# Mutating a helical minibinder against ribonuclease VapC

The target, ribonuclease VapC from Actinomycetota: MILDASVGVEIAVGSEAGRRALKRLSDNVFVPELFYAEVPSILRRLVALKKLSVKQADAAHECISGLAFTALPVHHLQSEIWRLSTMVSAYDAHYVVLARETDMVLLTCDRRLATHRRLGISCELIDN

The starting design, a 64-residue minibinder: SEERNENLIKKIEFLLEDIPQIIEIIKETAEAGDSKAAKEKIKILLKYIGRLLEAIEELAKALN

This is the structural model for those sequences.
């Protein structure tokens, strides 16, 4: 399965949604390389918004870094990602195109992404 | 067009960068003794190789 950054953040912070996501994970979990930039960026934003302390963000980053996800290269998918970015964000397009090209289920906390009927992927919502 | 040909060549070059990285991932997974995970990663390699073949075929058609 492909894991998006929203699920990665929930796992990292140890939320109830994150614990449900952990139980759902397959033996092999794949992410685009962007995942390892996006999750830390979201964690730092949550600190800036005072939704996490610095100590909580440090613990969350340590948690997600300790999980064995496989980062897949996506350089050859850049044109497909660009074209899809008219329908979803450019960040989301990385996950959607990777899921499409690998025939894998995308796990997301984003209801708008999970219910989007035109993406041509199997998508599973982790309700948070 | 020449612009389309250049885009196809660039895609082929990117695939030639991406494929060795997946091969290294497979090698490391197999060396760790996880044959089941390595087999699943081989399926991803086959998808990327399929993309490479498609791009080469498209380039051949575009040159005609």
């Amino acid at each position: 399965m492909i894991l998006d950054a929203s699920v990665g953040v929930e796992i990292a912070v140890g939320s109830e949604a994150g614990r449900r996501a952990l139980k759902r994970l397959s033996d092999n979990v794949f992410v685009p390389e962007l995942f390892y930039a996006e999750v830390p960026s979201i964690l730092r934003r949550l600190v800036a918004l005072k939704k996490l302390s610095v100590k909580q963000a440090d613990a969350a980053h340590e948690c997600i870094s300790g999980l064995a996800f496989t980062a897949l290269p996506v350089h050859h998918l850049q044109s497909e990602i660009w074209r899809l970015s008219t329908m979803v964000s450019a960040y989301d397009a990385h996950y959607v195109v990777l899921a499409r090209e690998t025939d894998m289920v995308l796990l997301t906390c984003d209801r708008r992404l999970a219910t989007h009927r035109r993406l041509g992927i199997s998508c599973e919502l982790i309700d948070n | 067009s020449e612009e389309r040909n250049e885009n196809l060549i660039k895609k082929i070059e990117f695939l030639l960068e991406d494929i060795p990285q997946i091969i290294e991932i497979i090698k490391e997974t197999a060396e760790a003794g996880d044959s089941k995970a390595a087999k699943e990663k081989i399926k991803i390699l086959l998808k990327y190789i399929g993309r490479l073949l498609e791009a080469i075929e498209e380039l051949a058609k575009a040159l005609n």

The site ran from a target strand surface (Asn28, Phe30, Thr70, Leu72) past Pro73 to His75 and His76, with acidic Glu80, Glu101 and Asp103 nearby. The binder's first helix lay mainly along the proline and histidines, while its second reached from the strands to the acidic residues. All structures and changes in binding described here came from a computational model that assessed predicted interfaces, and none was measured.

## 1. E40H + I44A

With E40H + I44A, predicted affinity fell relative to the starting design. Binder Glu40 had hydrogen-bonded to target Asn28, and Ile44 had rested against target Phe30, Leu72 and Met104. The mutant could not be placed reliably. Alanine may have left that hydrophobic patch underfilled, although the histidine could also have contributed.

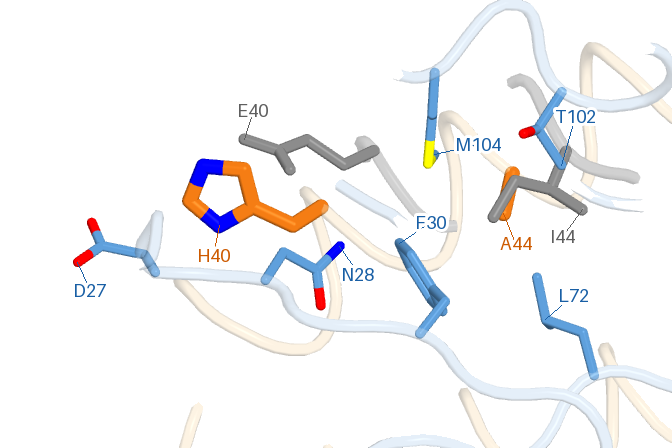
Mutations I44A and E40H near target Asn28, Phe30, Leu72 and Met104, with old side chains gray, new ones orange and target residues blue. The close-ups each come from a single predicted structure, whose polar contacts are dashed; the discussion ignores those that don't recur across predictions.

## 2. K11R + L15Y + E40H + R51D

The combination K11R + L15Y + E40H + R51D lowered predicted affinity sharply, leaving the binding geometry uncertain. Originally, binder Lys11 paired with target Glu80, Leu15 touched His76, Glu40 bonded to Asn28, and Arg51 formed salt bridges with Glu80 and Glu101. Aspartate facing those glutamates would probably be repelled, but its effect was not isolated.

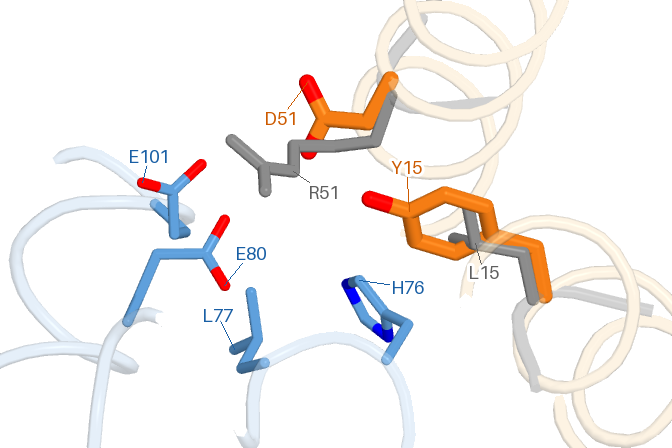
R51D and L15Y, overlaid on the earlier pose, near target His76, Glu80 and Glu101.

## 3. L15A + I44V

Predicted affinity rose with L15A + I44V. Binder Ala15 only grazed target His76, where leucine had made fuller contact. Val44 kept target Phe30 and Leu72 and exchanged Met104 for Thr102. Binder Glu40 also settled against target Asn28, and Tyr48 against Glu101. Smaller side chains may have let the helices seat more comfortably. This mutant became the best design so far.

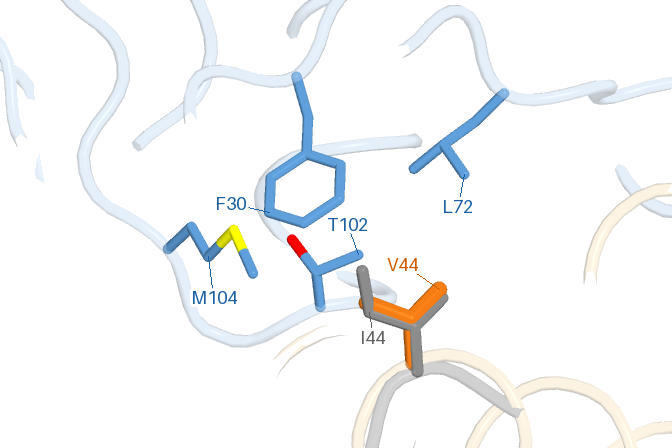
I44V beside target Phe30, Leu72, Thr102 and Met104.

## 4. Y48Q

Y48Q alone caused a large fall in predicted affinity. Binder Tyr48 had hydrogen-bonded to the backbone of target Pro73 while lying against His76 and Glu101. No dependable complex emerged with glutamine. It can also form hydrogen bonds, so tyrosine's longer reach and broad ring were probably what mattered.

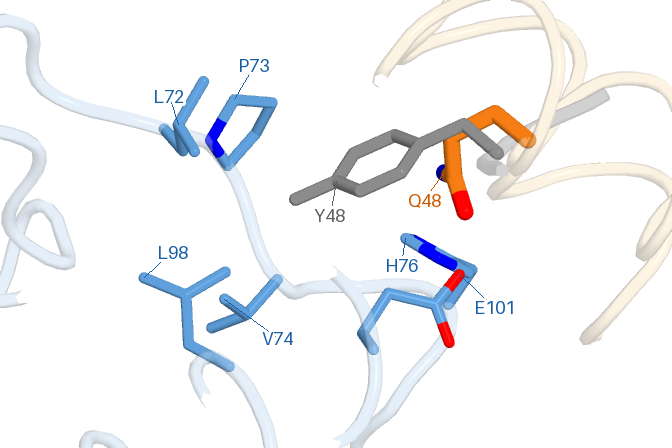
Y48Q, overlaid on the earlier pose, among target Pro73, His76, Leu98 and Glu101.

## 5. F14H + K47N

For F14H + K47N, predicted affinity dropped steeply. Binder Phe14 had covered target His75, His76 and Gln78, and Lys47 had formed a salt bridge with target Asp103. The mutant's position was unresolved. A smaller, more polar ring and the loss of a positive charge were both plausible causes.

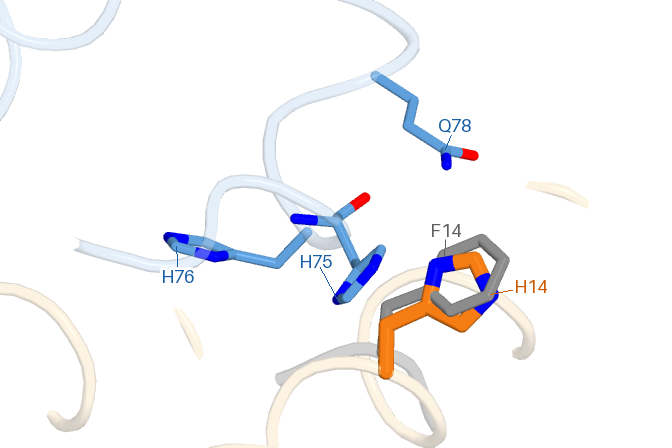
F14H, overlaid on the earlier pose, beside target His75, His76 and Gln78.

## 6. D18Q

The single mutation D18Q sent predicted affinity far down, and the model found no convincing arrangement. Binder Asp18 had touched target Pro73 and hydrogen-bonded to both the backbone and side chains of His75 and His76. A short carboxylate is well suited to accepting bonds from neighboring backbone NH groups. Glutamine, longer and neutral, presumably could not reproduce that geometry.

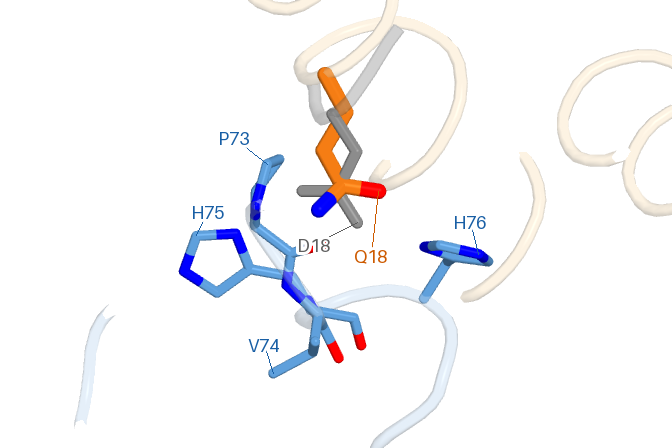
D18Q, overlaid on the earlier pose, near target Pro73, Val74, His75 and His76.

## 7. R51K

R51K raised predicted affinity. Binder Lys51 retained arginine's salt bridges to target Glu80 and Glu101 and its contact with His76, and it also lay against Glu101. Binder Ala15 moved closer to target His76, although Val44 lost Thr102 and Lys47 lost its salt bridge to Asp103. The slimmer cation may have fitted better between the acids, and it was carried forward.

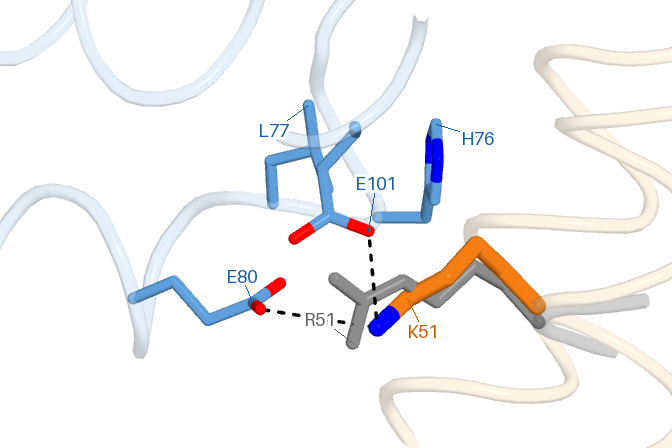
R51K among target His76, Leu77, Glu80 and Glu101.

## 8. K41R + K47L

After K41R + K47L, predicted affinity fell a long way, with no trustworthy pose to inspect. Binder Lys41 had lain across target Phe30 and Thr70, hydrogen-bonding to the latter, and Lys47 had touched target Thr102. Arginine's wider tip might have fitted the strands poorly, or leucine might have been unsuited to the acidic rim.

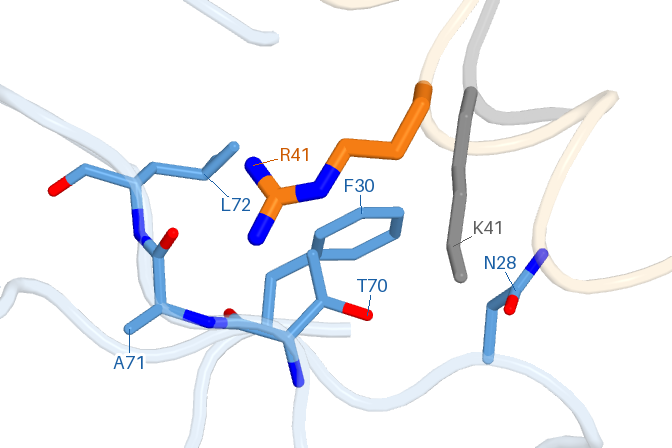
K41R, overlaid on the earlier pose, near target Phe30, Thr70 and Leu72.

## 9. D18L + Y48L

The pair D18L + Y48L greatly reduced predicted affinity and could not be positioned with confidence. Leucine's side chain cannot hydrogen-bond, so it could replace neither binder Asp18 at target His75 and His76 nor binder Tyr48 at the Pro73 backbone. Hydrophobic bulk was apparently a poor substitute for these polar anchors.

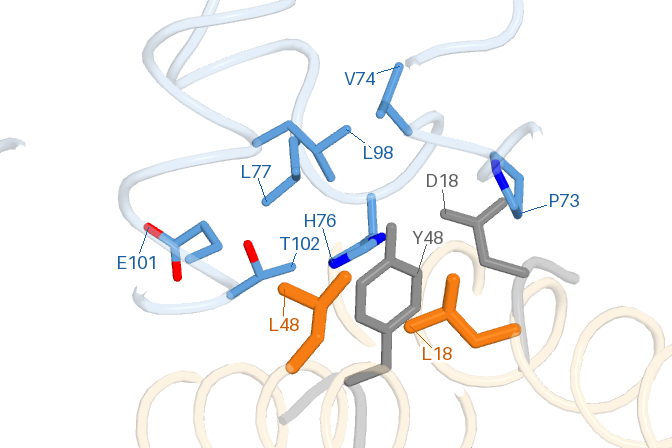
Y48L and D18L, overlaid on the earlier pose, near target Pro73, His76, Leu98 and Glu101.

## 10. D18V + I25V + V44L + K51Q

With D18V + I25V + V44L + K51Q, predicted affinity again fell heavily, and the pose was indeterminate. The mutations removed the binder carboxylate facing the target histidines and the charge facing Glu80 and Glu101. They also reshaped the side chains touching target Thr70, Phe30 and Leu72. Given D18Q, losing Asp18 might have been sufficient.

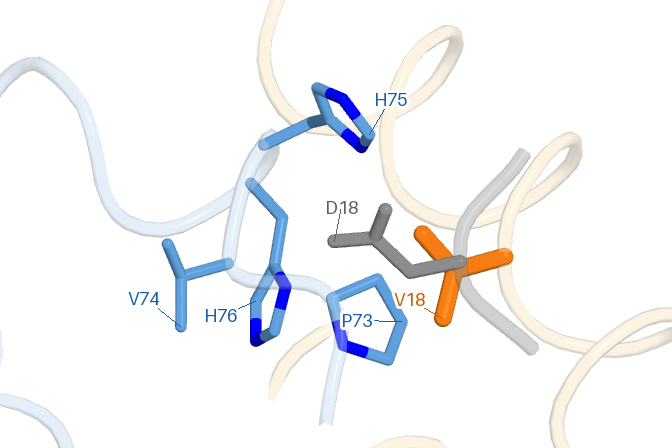
D18V, overlaid on the earlier pose, beside target Pro73, His75 and His76.

## 11. D18N + Q21E + A37P + K41H

D18N + Q21E + A37P + K41H produced a steep fall in predicted affinity and no credible pose. Asparagine preserved binder Asp18's size but not its charge. Binder Gln21 had touched target Pro73, Lys41 had contacted Phe30 and Thr70, and Ala37's backbone had hydrogen-bonded to Asn28. Proline could also have distorted the second helix, so no single cause stood out.

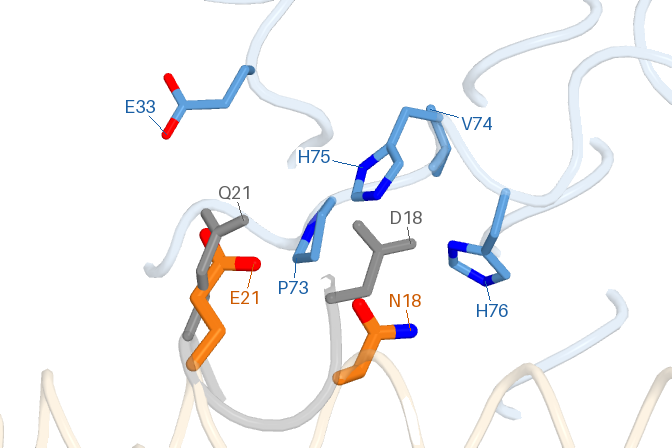
D18N and Q21E near target Glu33, Pro73, His75 and His76.

## 12. V44Y + K51R

Predicted affinity fell markedly with V44Y + K51R, and the docking became uncertain. Arginine at binder position 51 had already proved compatible with target Glu80 and Glu101, which made tyrosine the likelier cause. Its ring was probably too large for the space that binder Val44 occupied against target Phe30 and Leu72.

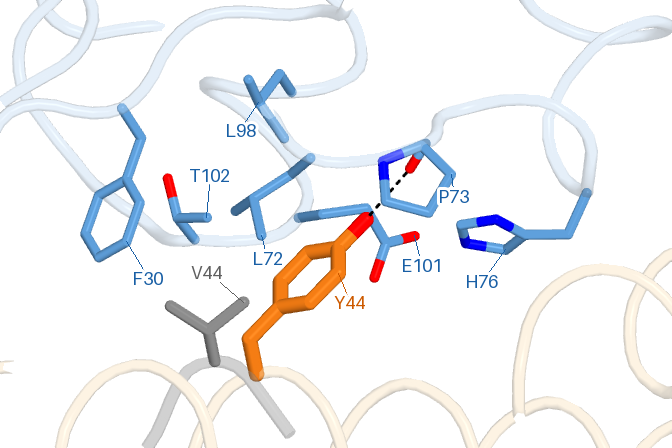
V44Y among target Phe30, Leu72, Leu98 and Thr102.

## 13. Q21K + I22L

Q21K + I22L brought a rise in predicted affinity. Binder Lys21 stayed against target Pro73, whereas Leu22 left it and just brushed Leu72. Binder Glu17 gained a hydrogen bond to the target His75 side chain as Asp18 lost its own. Binder Lys47 regained target Asp103, and Ile25 lost Thr70. These exchanges did not clearly explain the gain, but the mutant became the best design so far.

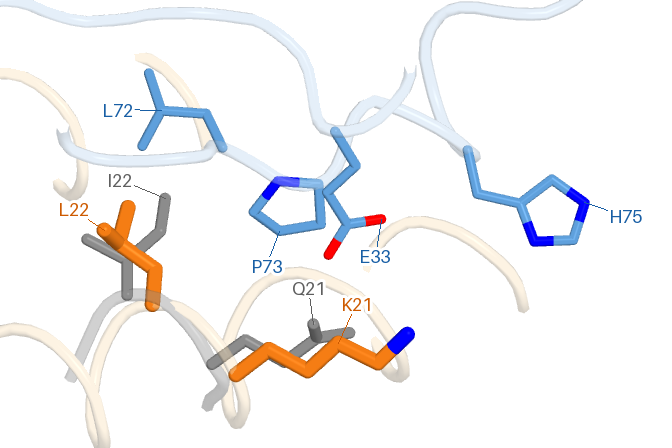
Q21K and I22L near target Glu33, Leu72, Pro73 and His75.

## 14. F14N + V44I

On introducing F14N + V44I, predicted affinity fell. Binder Asn14 still touched target His75 and His76 and added a hydrogen bond to the His75 backbone. Ile44 reached target Met104 as well as Phe30 and Leu72, and binder Lys47 touched Thr102. The added contacts did not account for the decline, which may have reflected the lost aromatic surface or the bulkier isoleucine.

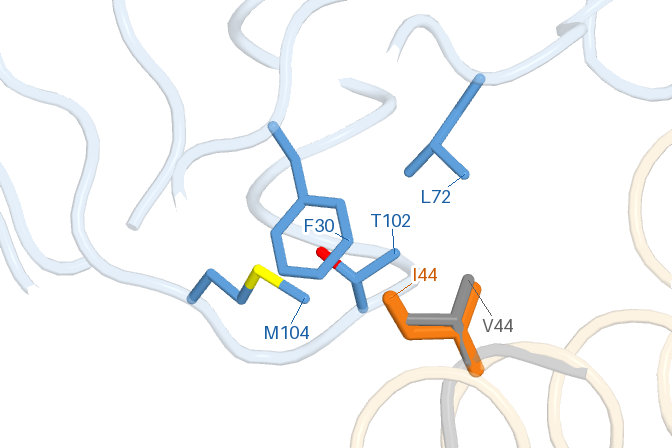
V44I beside target Phe30, Leu72, Thr102 and Met104.

## 15. F14T + E40S

The mutant F14T + E40S showed a large fall in predicted affinity. Binder Thr14 remained against target His75 and His76, and Ser40 touched Asn28 without glutamate's hydrogen bond. Binder Lys51 also slipped away from target His76. Threonine probably covered the histidines less well than a ring, although the two mutations were not tested separately.

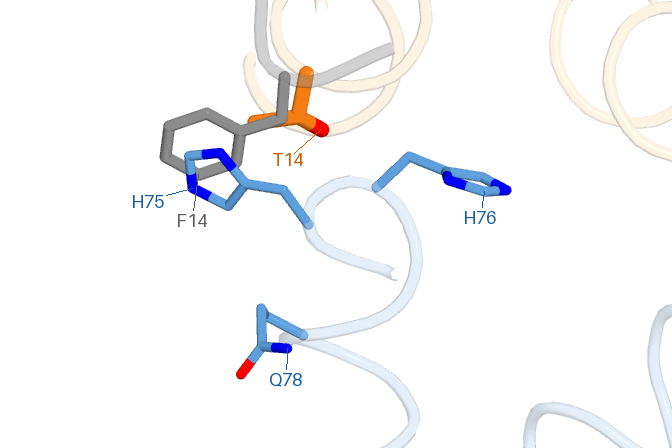
F14T beside target His75, His76 and Gln78.

## 16. F14W + D18L

With F14W + D18L, predicted affinity plunged and no reliable complex was obtained. Binder Phe14 and Asp18 had both engaged target His75 and His76. Every earlier mutant lacking Asp18 had fared similarly, so this result revealed little about whether tryptophan could fit.

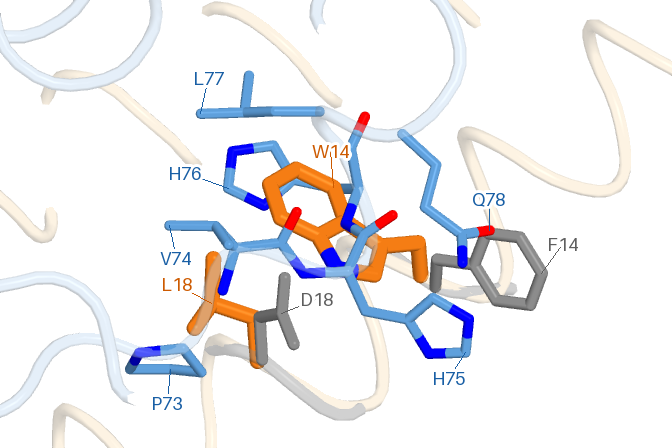
F14W and D18L, overlaid on the earlier pose, near target Pro73, His75, His76 and Gln78.

## 17. K11E + K47Q

K11E + K47Q cut predicted affinity substantially. Binder Glu11 lost the salt bridge to target Glu80 and only skimmed His76, while Gln47 lost the bridge to Asp103 and scarcely reached Glu101. Binder Lys51 lost its bridge to target Glu101, and Glu40 its hydrogen bond to Asn28. New contacts from binder Tyr48 to target Glu101 and from Lys51 to Leu77 apparently could not offset the poorer charge match.

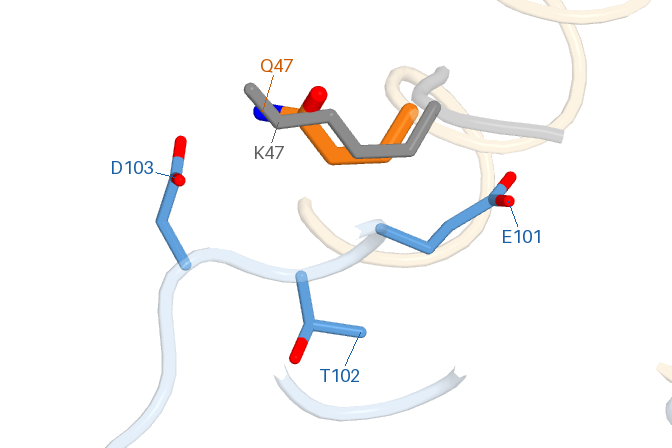
K47Q near target Glu101, Thr102 and Asp103.

## 18. F14T + L22K

F14T + L22K led to a pronounced fall in predicted affinity, without a well-defined pose. Threonine again replaced the binder ring covering target His75 and His76. Lysine put a charge where binder Leu22 had lightly met hydrophobic target Leu72. Either change could have been responsible.

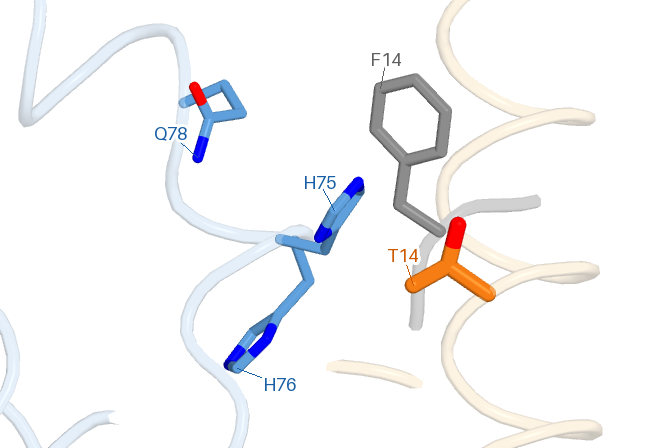
F14T near target His75, His76 and Gln78.

## 19. N7A + F14Y + L22V + E40A

Predicted affinity rose with N7A + F14Y + L22V + E40A, and all four mutations were kept. Binder Tyr14 maintained aromatic contact with target His75 and His76, Val22 restored contact with Pro73, and Ile25 returned to Thr70, although Asp18 packed less closely against His76. Binder Ala40 touched target Asn28 without a hydrogen bond, suggesting that this bond was dispensable. Position 7 had no steady target contact before or after. Better hydrophobic packing may have helped, but no mutation was isolated.

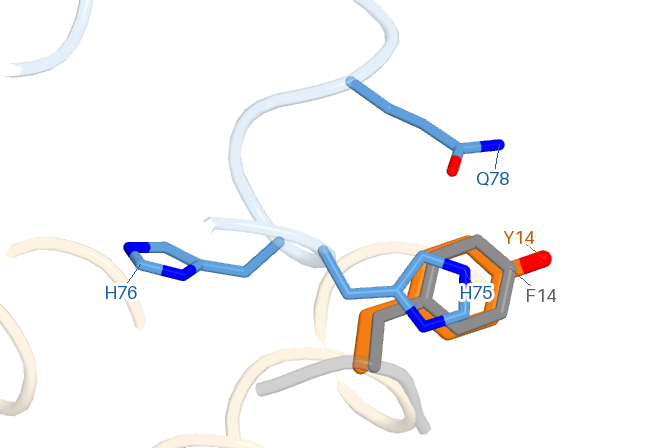
F14Y beside target His75, His76 and Gln78.

## The final design

The best design overall was this last mutant: SEERNEALIKKIEYALEDIPKVIEIIKETAEAGDSKAAKAKIKVLLKYIGKLLEAIEELAKALN

It carried N7A + F14Y + L15A + Q21K + I22V + E40A + I44V + R51K. Its interface was modelled with confidence, and its predicted affinity was far above that of the starting design.

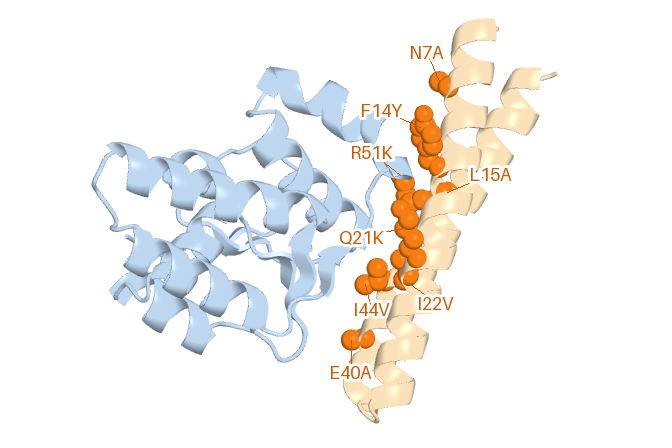
The whole final complex, with the target pale blue, the binder pale orange and side chains that differ from the start as orange spheres.

## What the target wants from a binder

The predictions favored two polar anchors: binder Asp18, bonded to the backbone of target His75 and His76, and Tyr48, bonded to the backbone of Pro73. Replacing either alone with glutamine was very costly. Beside them, phenylalanine or tyrosine was preferred at binder position 14 to cover the histidines.

Near target Glu80, Glu101 and Asp103, the model favored positive side chains at binder positions 11, 47 and 51, with lysine ahead of arginine at 51. On the strands, the best design used compact Val44 against target Phe30 and Leu72, with Lys41 and Ile25 at Thr70. Alanine sufficed at binder positions 15 and 40.

The predictions argued against acids facing the target's glutamates, smaller polar residues at binder position 14, a large ring at 44 and any tested replacement of Asp18 or Tyr48. Only the preferences at 18, 48 and 51 were supported by single mutations, so the others remained more tentative.